Researcher: What surface does this minibinder cover on its target, phosphoenolpyruvate--glycerone phosphotransferase from Selenomonadaceae?

The target sequence is: MTRLKDAVEHIAKAIISQKDYLNMLDKAIGDGDHGNNMAIGFTAALEDIENMNDDGNPSKVLKAIGTAFSENVGGAAGPLYAAAFNRASKACDENTSFTIDSVIKVLGEAIEAIKKRGRVKPGEKTMLDVLLPVYEVFVKGKEKDMTLFQCLGEASRAAKEGADYTRTISASKGRASYLGIRSIGHQDPGATSSLIMVRELYNFFQR

The starting binder, 74 residues long, is: EKFSDYMSKEDFMELFGGHMIYGKRMGIDPEEARKDFVRELVELVPNASDEILQKIADWLGMTLEELKQTLREQ

Computed backbone of the complex, before any changes:
Amino acid sequence: MTRLKDAVEHIAKAIISQKDYLNMLDKAIGDGDHGNNMAIGFTAALEDIENMNDDGNPSKVLKAIGTAFSENVGGAAGPLYAAAFNRASKACDENTSFTIDSVIKVLGEAIEAIKKRGRVKPGEKTMLDVLLPVYEVFVKGKEKDMTLFQCLGEASRAAKEGADYTRTISASKGRASYLGIRSIGHQDPGATSSLIMVRELYNFFQR
Amino acid sequence: EKFSDYMSKEDFMELFGGHMIYGKRMGIDPEEARKDFVRELVELVPNASDEILQKIADWLGMTLEELKQTLREQ
Repeated sequence: MTRLKDAVEHIAKAIISQKDYLNMLDKAIGDGDHGNNMAIGFTAALEDIENMNDDGNPSKVLKAIGTAFSENVGGAAGPLYAAAFNRASKACDENTSFTIDSVIKVLGEAIEAIKKRGRVKPGEKTMLDVLLPVYEVFVKGKEKDMTLFQCLGEASRAAKEGADYTRTISASKGRASYLGIRSIGHQDPGATSSLIMVRELYNFFQR
Repeated sequence: EKFSDYMSKEDFMELFGGHMIYGKRMGIDPEEARKDFVRELVELVPNASDEILQKIADWLGMTLEELKQTLREQ
């Protein structure tokens, strides 16, 4: 119950503390404000979660994050994260526990929301290039009877590999697409913020 | 030449390595992943000489003819 709120707080603080790094990545291929946008969204989300009555309900917590991004965050990534969290909130309820099965369901819906809202496909230098390999870790982990913690560790590694991968490809969408080959060598800021979320979720459960 | 002016061999191999690691994670056949990486390079070397293409082929562990065939396919 309170662990969910604490996990979100941990992730939000990590994103906010890396605001300048995310801005730097975004400056190379975009507007230079991804870190600012993420900090605004998570700051608003934390405030809403602190004031909510049922902060142990995963659906309501995810909805609060989605609403915070929808209401407060612009840029290319804001609407995508809003769509992802809003759709994720509909994939769970107050009885949903943190399991491999629930992650597959919740993350799968978030991924579909991003694909639909952003009209993006894998390999286009976006946050999908992190979230898809993470999703695959959980699907395969279920098949191999891995523990949730083992899946979180492998997902953190897969997220890093996905973020690194975005350095090797050119952007097909957004402002970065006008750079063409000049975007190669630069890590995608949206993929990097997704990496931070996945890695810090794992780090939270190591404690 | 121009490609060499853009990117060192070390930088190239780092990018190639990252691409191949991702491909393995996603269950992509290694040969197909290599071809996908080559296709990303097409905008870097639109009129590259056979000398430059031979260096790229050597770095990727393929023959010049294999490289040219891959570029022609897309």

Modeller: It covers a mostly helical patch and the adjoining loops. The target's helices offer acidic Glu154 and Glu161, basic Arg167, and packing surfaces at Pro133, Tyr165 and Thr168. Its loops add Ser170 and the nonpolar Ile169, Ile181 and Ile184. Every residue we number above 100 is the target's, and the rest are the binder's. All structures and binding outcomes here are computed, not measured.

Researcher: What comes of the first round, with phenylalanine in place of Leu15?

Modeller: Predicted binding is essentially unchanged, so leucine stays. From the binder's first helix, Leu15 rests against target Arg167 and Thr168. The larger ring keeps Thr168 and trades Arg167 for Ile184 and Gly185. Meanwhile, binder His19 loses its hydrogen bond to Thr168, and Glu40 its packing against Ile169. The gains and losses may cancel.

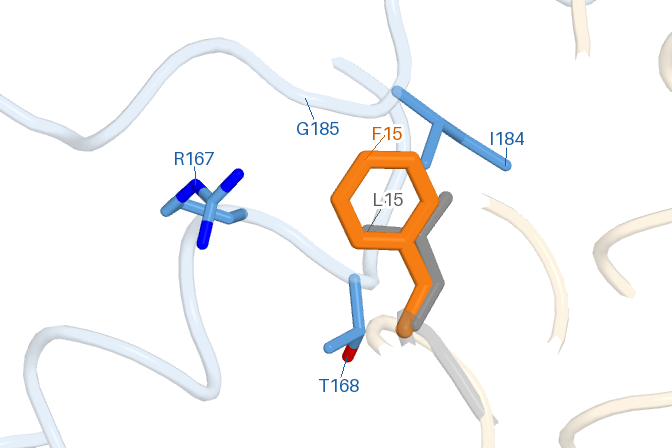
Phenylalanine in place of Leu15, with the old side chain gray, the new one orange, and target Arg167, Thr168, Ile184 and Gly185 blue. Only one of the repeated predictions is pictured each time, with dashes for its possible hydrogen bonds; a bond that most other predictions lack is treated as absent in the text.

Researcher: And isoleucine in place of Glu43, on the second helix?

Modeller: The prediction is about the same, and the mutation is not kept. Glu43 has no consistent target partner, whereas isoleucine meets Ser170 and Ile181. Extra contact evidently need not improve a design.

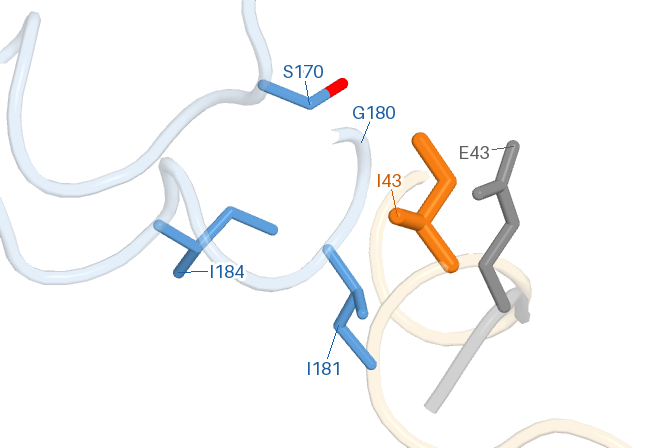
Isoleucine in place of Glu43, near target Ser170 and Ile181.

Researcher: What about serine in place of Leu15, with asparagine in place of Phe37?

Modeller: Predicted binding is far weaker. Leu15 lies against target Arg167 and Thr168, and Phe37 grazes Thr168, but the variant cannot be placed reliably on the target. Two smaller, polar side chains probably remove hydrophobic packing, though their effects cannot be separated.

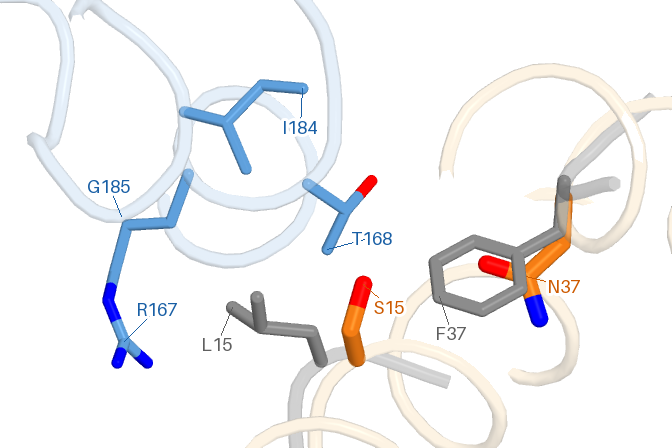
Serine in place of Leu15 and asparagine in place of Phe37, overlaid on the earlier pose near target Arg167 and Thr168.

Researcher: Next comes tyrosine in place of His19, with isoleucine in place of Glu40.

Modeller: This pair is predicted to diminish binding greatly. His19 packs against target Tyr165 and hydrogen-bonds to Thr168, while Glu40 hydrogen-bonds to Ser170. The variant's position is uncertain. Tyrosine may be too bulky, and isoleucine's side chain cannot form hydrogen bonds, so either could contribute.

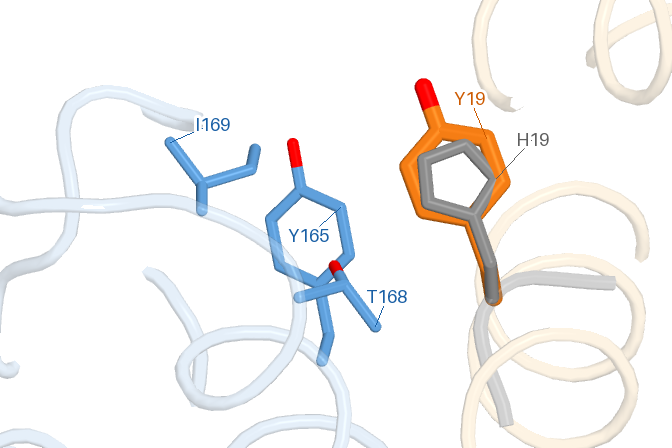
Tyrosine in place of His19, with target Tyr165, Thr168 and Ile169.

Researcher: How does leucine in place of Tyr22 fare?

Modeller: Binding is expected to be much weaker. On the first helix, Tyr22 spans target Pro133, Gly162 and Tyr165, and with leucine no dependable arrangement emerges. A flat aromatic ring suits proline and the backbone that glycine leaves exposed, so hydrophobicity alone may be insufficient here.

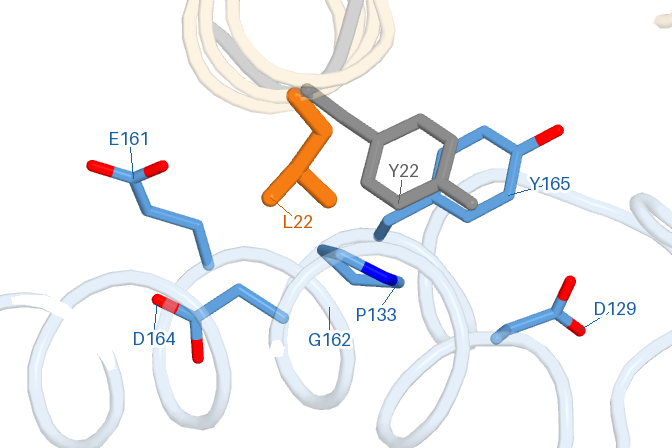
Leucine in place of Tyr22, overlaid on the earlier pose beside target Pro133, Gly162 and Tyr165.

Researcher: Still on the starting design, what does glutamine in place of Glu40 do?

Modeller: It is predicted to boost binding, giving the best design so far. Glutamate touches target Ile169 and hydrogen-bonds to Ser170, including its backbone. Glutamine bonds to the backbones of both Thr168 and Ser170 and lies against Ile169 and Ile184, while binder Leu44 gains Gly180. An amide donates hydrogen bonds as well as accepting them, which plausibly suits this backbone better than a carboxylate does.

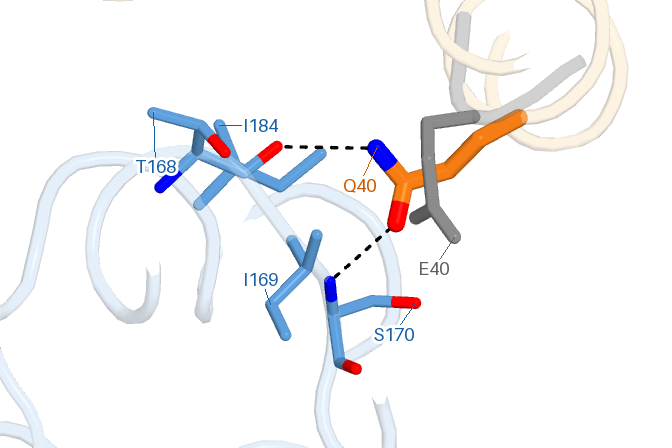
Glutamine in place of Glu40, with target Thr168, Ile169, Ser170 and Ile184.

Researcher: From that design, what about asparagine in place of Gln40?

Modeller: Predicted binding is weaker, so glutamine stays. Asparagine loses the backbone hydrogen bonds and only brushes target Ile169. It carries the same amide on a chain one carbon shorter, suggesting that reach matters. New contacts from binder Leu41 to Ile184 and from Leu44 to Ser170 do not compensate.

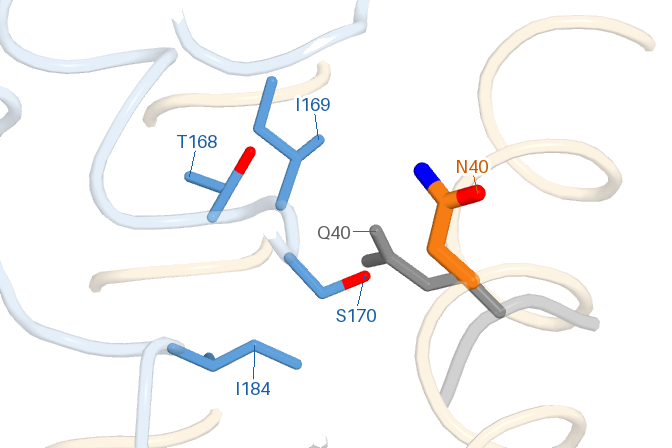
Asparagine in place of Gln40, beside target Thr168, Ile169 and Ser170.

Researcher: And lysine in place of Tyr6, together with isoleucine in place of Leu15?

Modeller: Together they diminish predicted binding. Tyr6, in a binder loop, leans on target Ile181, whereas lysine finds no lasting partner. Isoleucine keeps Thr168 but exchanges Arg167 for Ile184. The His19 hydrogen bond to Thr168 and the Leu44 contact with Gly180 also disappear. Either the lost ring or isoleucine's different branching could be responsible.

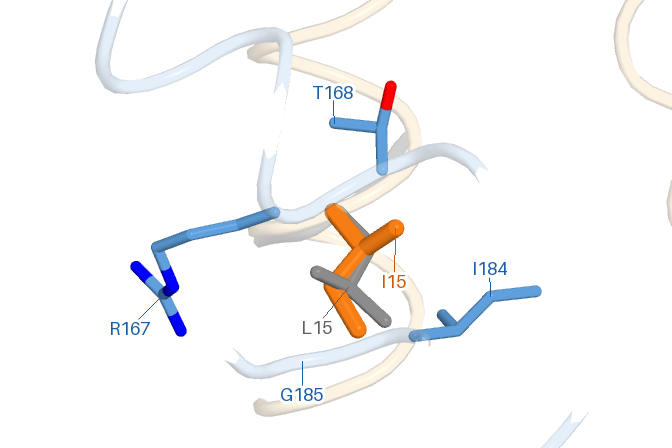
Isoleucine in place of Leu15, with target Arg167, Thr168 and Ile184.

Researcher: What happens with leucine in place of Tyr22 and lysine in place of Arg25?

Modeller: Modelled binding is far weaker. Arg25 forms salt bridges with target Glu154 and Glu161, but the variant has no trustworthy placement to show whether lysine could do likewise. Leucine at position 22 is already very costly alone, so this round says little about lysine.

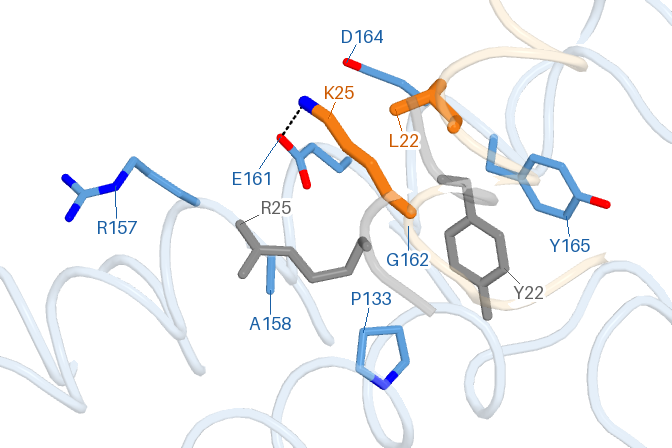
Leucine in place of Tyr22 and lysine in place of Arg25, near target Pro133, Glu161 and Tyr165.

Researcher: How about aspartate in place of Phe3, with phenylalanine in place of Leu15?

Modeller: The prediction is for weaker binding. Phe3, in a binder loop, skims target Ile181, and aspartate makes no stable contact. Phe15 again meets Thr168, Ile184 and Gly185 while giving up Arg167, and binder Leu44 loses Gly180. Since Phe15 alone is neutral in the starting design, suspicion falls on aspartate, but the background now differs.

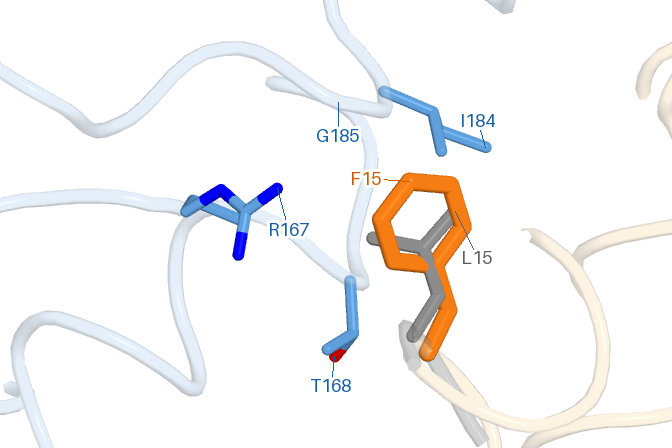
Phenylalanine in place of Leu15, beside target Thr168, Ile184 and Gly185.

Researcher: Then proline in place of Arg25, with arginine in place of Met26?

Modeller: Predicted binding falls sharply. Arg25 pairs with the target's glutamates and Met26 sits against Pro133, but the variant's contacts cannot be assigned with confidence. Proline removes the positive charge at its position and tends to disrupt helices, while arginine brings charge to a nonpolar contact. Both are plausible causes.

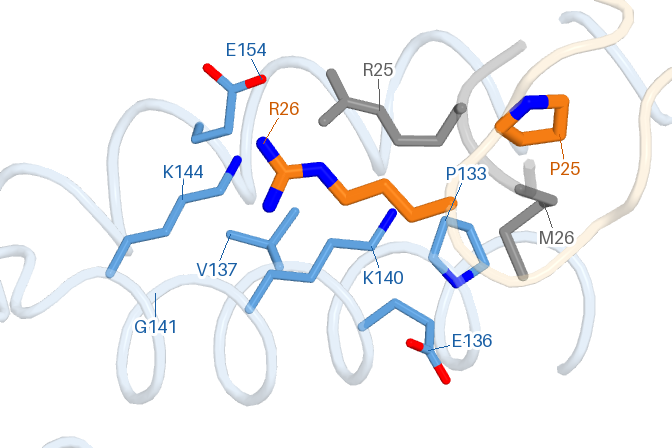
Proline in place of Arg25 and arginine in place of Met26, overlaid on the earlier pose near target Pro133, Glu136 and Glu154.

Researcher: What of aspartate in place of Gln40, with isoleucine in place of Leu44?

Modeller: These are predicted to diminish binding severely. Aspartate loses glutamine's backbone hydrogen bonds and scarcely reaches target Ile169. Isoleucine retains leucine's contacts with Gly180, Ile181 and Ile184 and adds Ser170. That points toward the short, charged aspartate, consistent with the asparagine result, although neither mutation is tested alone.

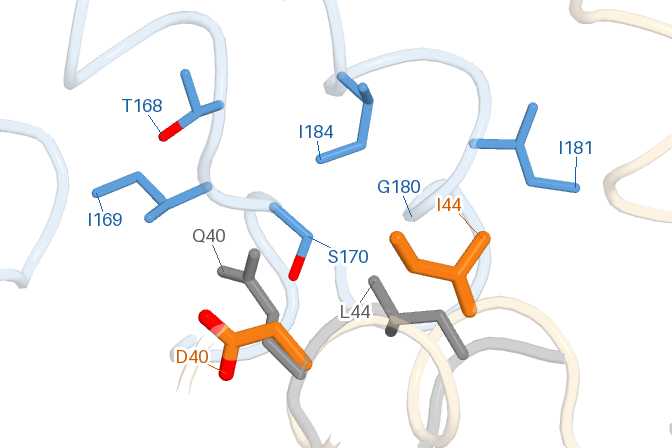
Aspartate in place of Gln40 and isoleucine in place of Leu44, with target Ile169, Ser170, Ile181 and Ile184.

Researcher: What does methionine in place of Gly18 do?

Modeller: Predicted binding is stronger, and Met18 joins Gln40 in the best design so far. Glycine makes only glancing contact with target Thr168. Methionine extends from the first helix to Asp164 and Arg167, and binder Leu15 gains Gly185. The flexible side chain probably fills unused space along those charged residues, and replacing glycine may also steady the helix.

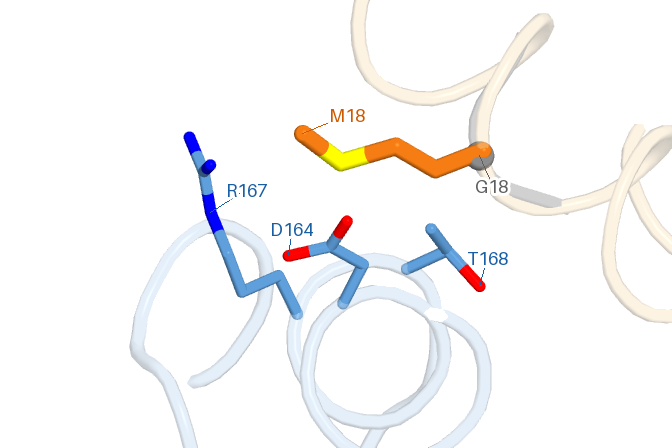
Methionine in place of Gly18, with target Asp164, Arg167 and Thr168.

Researcher: And aspartate in place of Leu15?

Modeller: That makes predicted binding much weaker. Leucine now contacts target Arg167, Thr168 and Gly185, whereas the variant has no well-defined position. A nearby arginine might seem to invite an acid, but this site appears to need nonpolar bulk, which also fits its tolerance of phenylalanine.

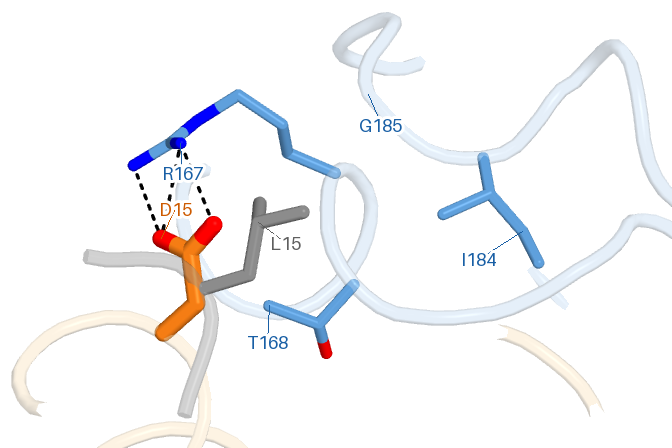
Aspartate in place of Leu15, near target Arg167, Thr168 and Gly185.

Researcher: What about proline in place of Ala48, with glutamine in place of Lys55?

Modeller: The pair is predicted to boost binding, and both enter the best design so far. Position 48 is in a binder loop and position 55 in the third helix, and neither engages the target steadily before or after. Binder Leu44 gains Ser170, but the contacts do not really explain the result. Proline might stiffen the loop, though neither mutation can take the credit alone.

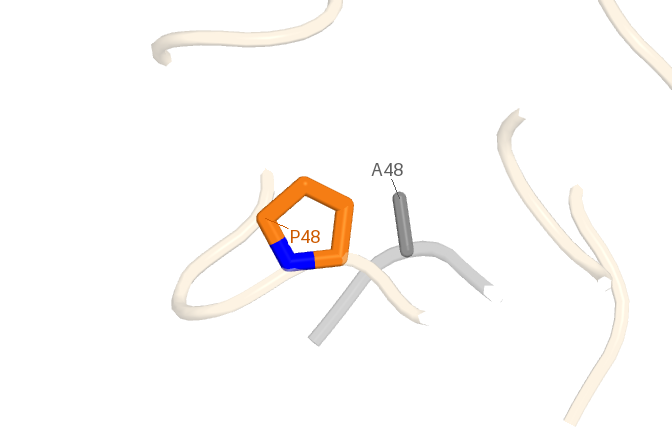
Proline in place of Ala48, with no target residue close enough to be drawn.

Researcher: How does tyrosine in place of Glu14 fare?

Modeller: Expected binding is far weaker, so glutamate stays. On the first helix, Glu14 forms a salt bridge with target Arg167, which tyrosine only grazes. Binder Met18 gains Thr168, while Leu41 loses Ile184. Losing the charge pair is the likeliest explanation.

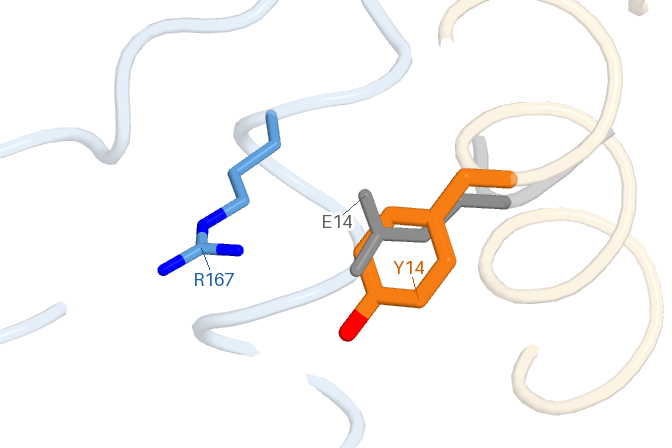
Tyrosine in place of Glu14, beside target Arg167.

Researcher: Which design comes out best overall?

Modeller: The one carrying Met18, Gln40, Pro48 and Gln55. Its predicted binding is far stronger than the starting design's, and its interface is modelled with confidence.

Its sequence is: EKFSDYMSKEDFMELFGMHMIYGKRMGIDPEEARKDFVRQLVELVPNPSDEILQQIADWLGMTLEELKQTLREQ

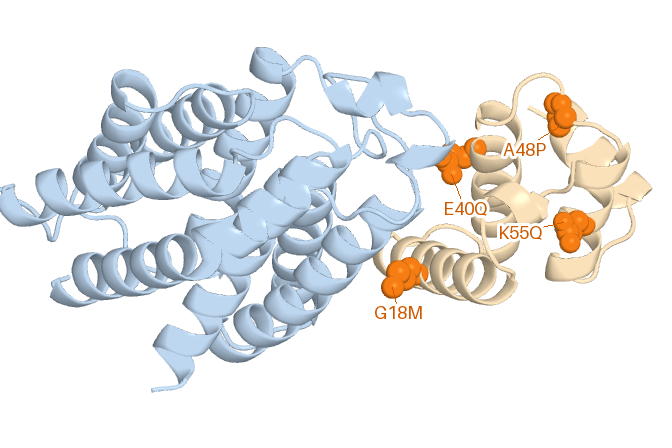
The whole final complex, with the target pale blue, the binder pale orange, and side chains that differ from the start as orange spheres.

Researcher: So what does this target want from a binder?

Modeller: The predictions favor a first helix that combines packing with complementary charges. That means an acid at position 14 for target Arg167, nonpolar bulk at 15 against Thr168, methionine at 18 reaching Asp164 and Arg167, and tyrosine at 22 across Pro133, Gly162 and Tyr165. His19 supplies a hydrogen bond, Arg25 salt bridges and Met26 packing, though these three are changed only in paired mutations.

On the second helix, they favor a long, neutral amide at position 40 for the backbone of target Thr168 and Ser170. Binder Leu41 and Leu44, with Phe3 and Tyr6, cover the nonpolar patch at Ile181 and Ile184. Away from the interface, Pro48 and Gln55 are favored as a pair. The predictions argue against shortening the side chain at 40, putting an acid at 15, exchanging the ring at 22 for leucine, or giving up the salt bridge at 14.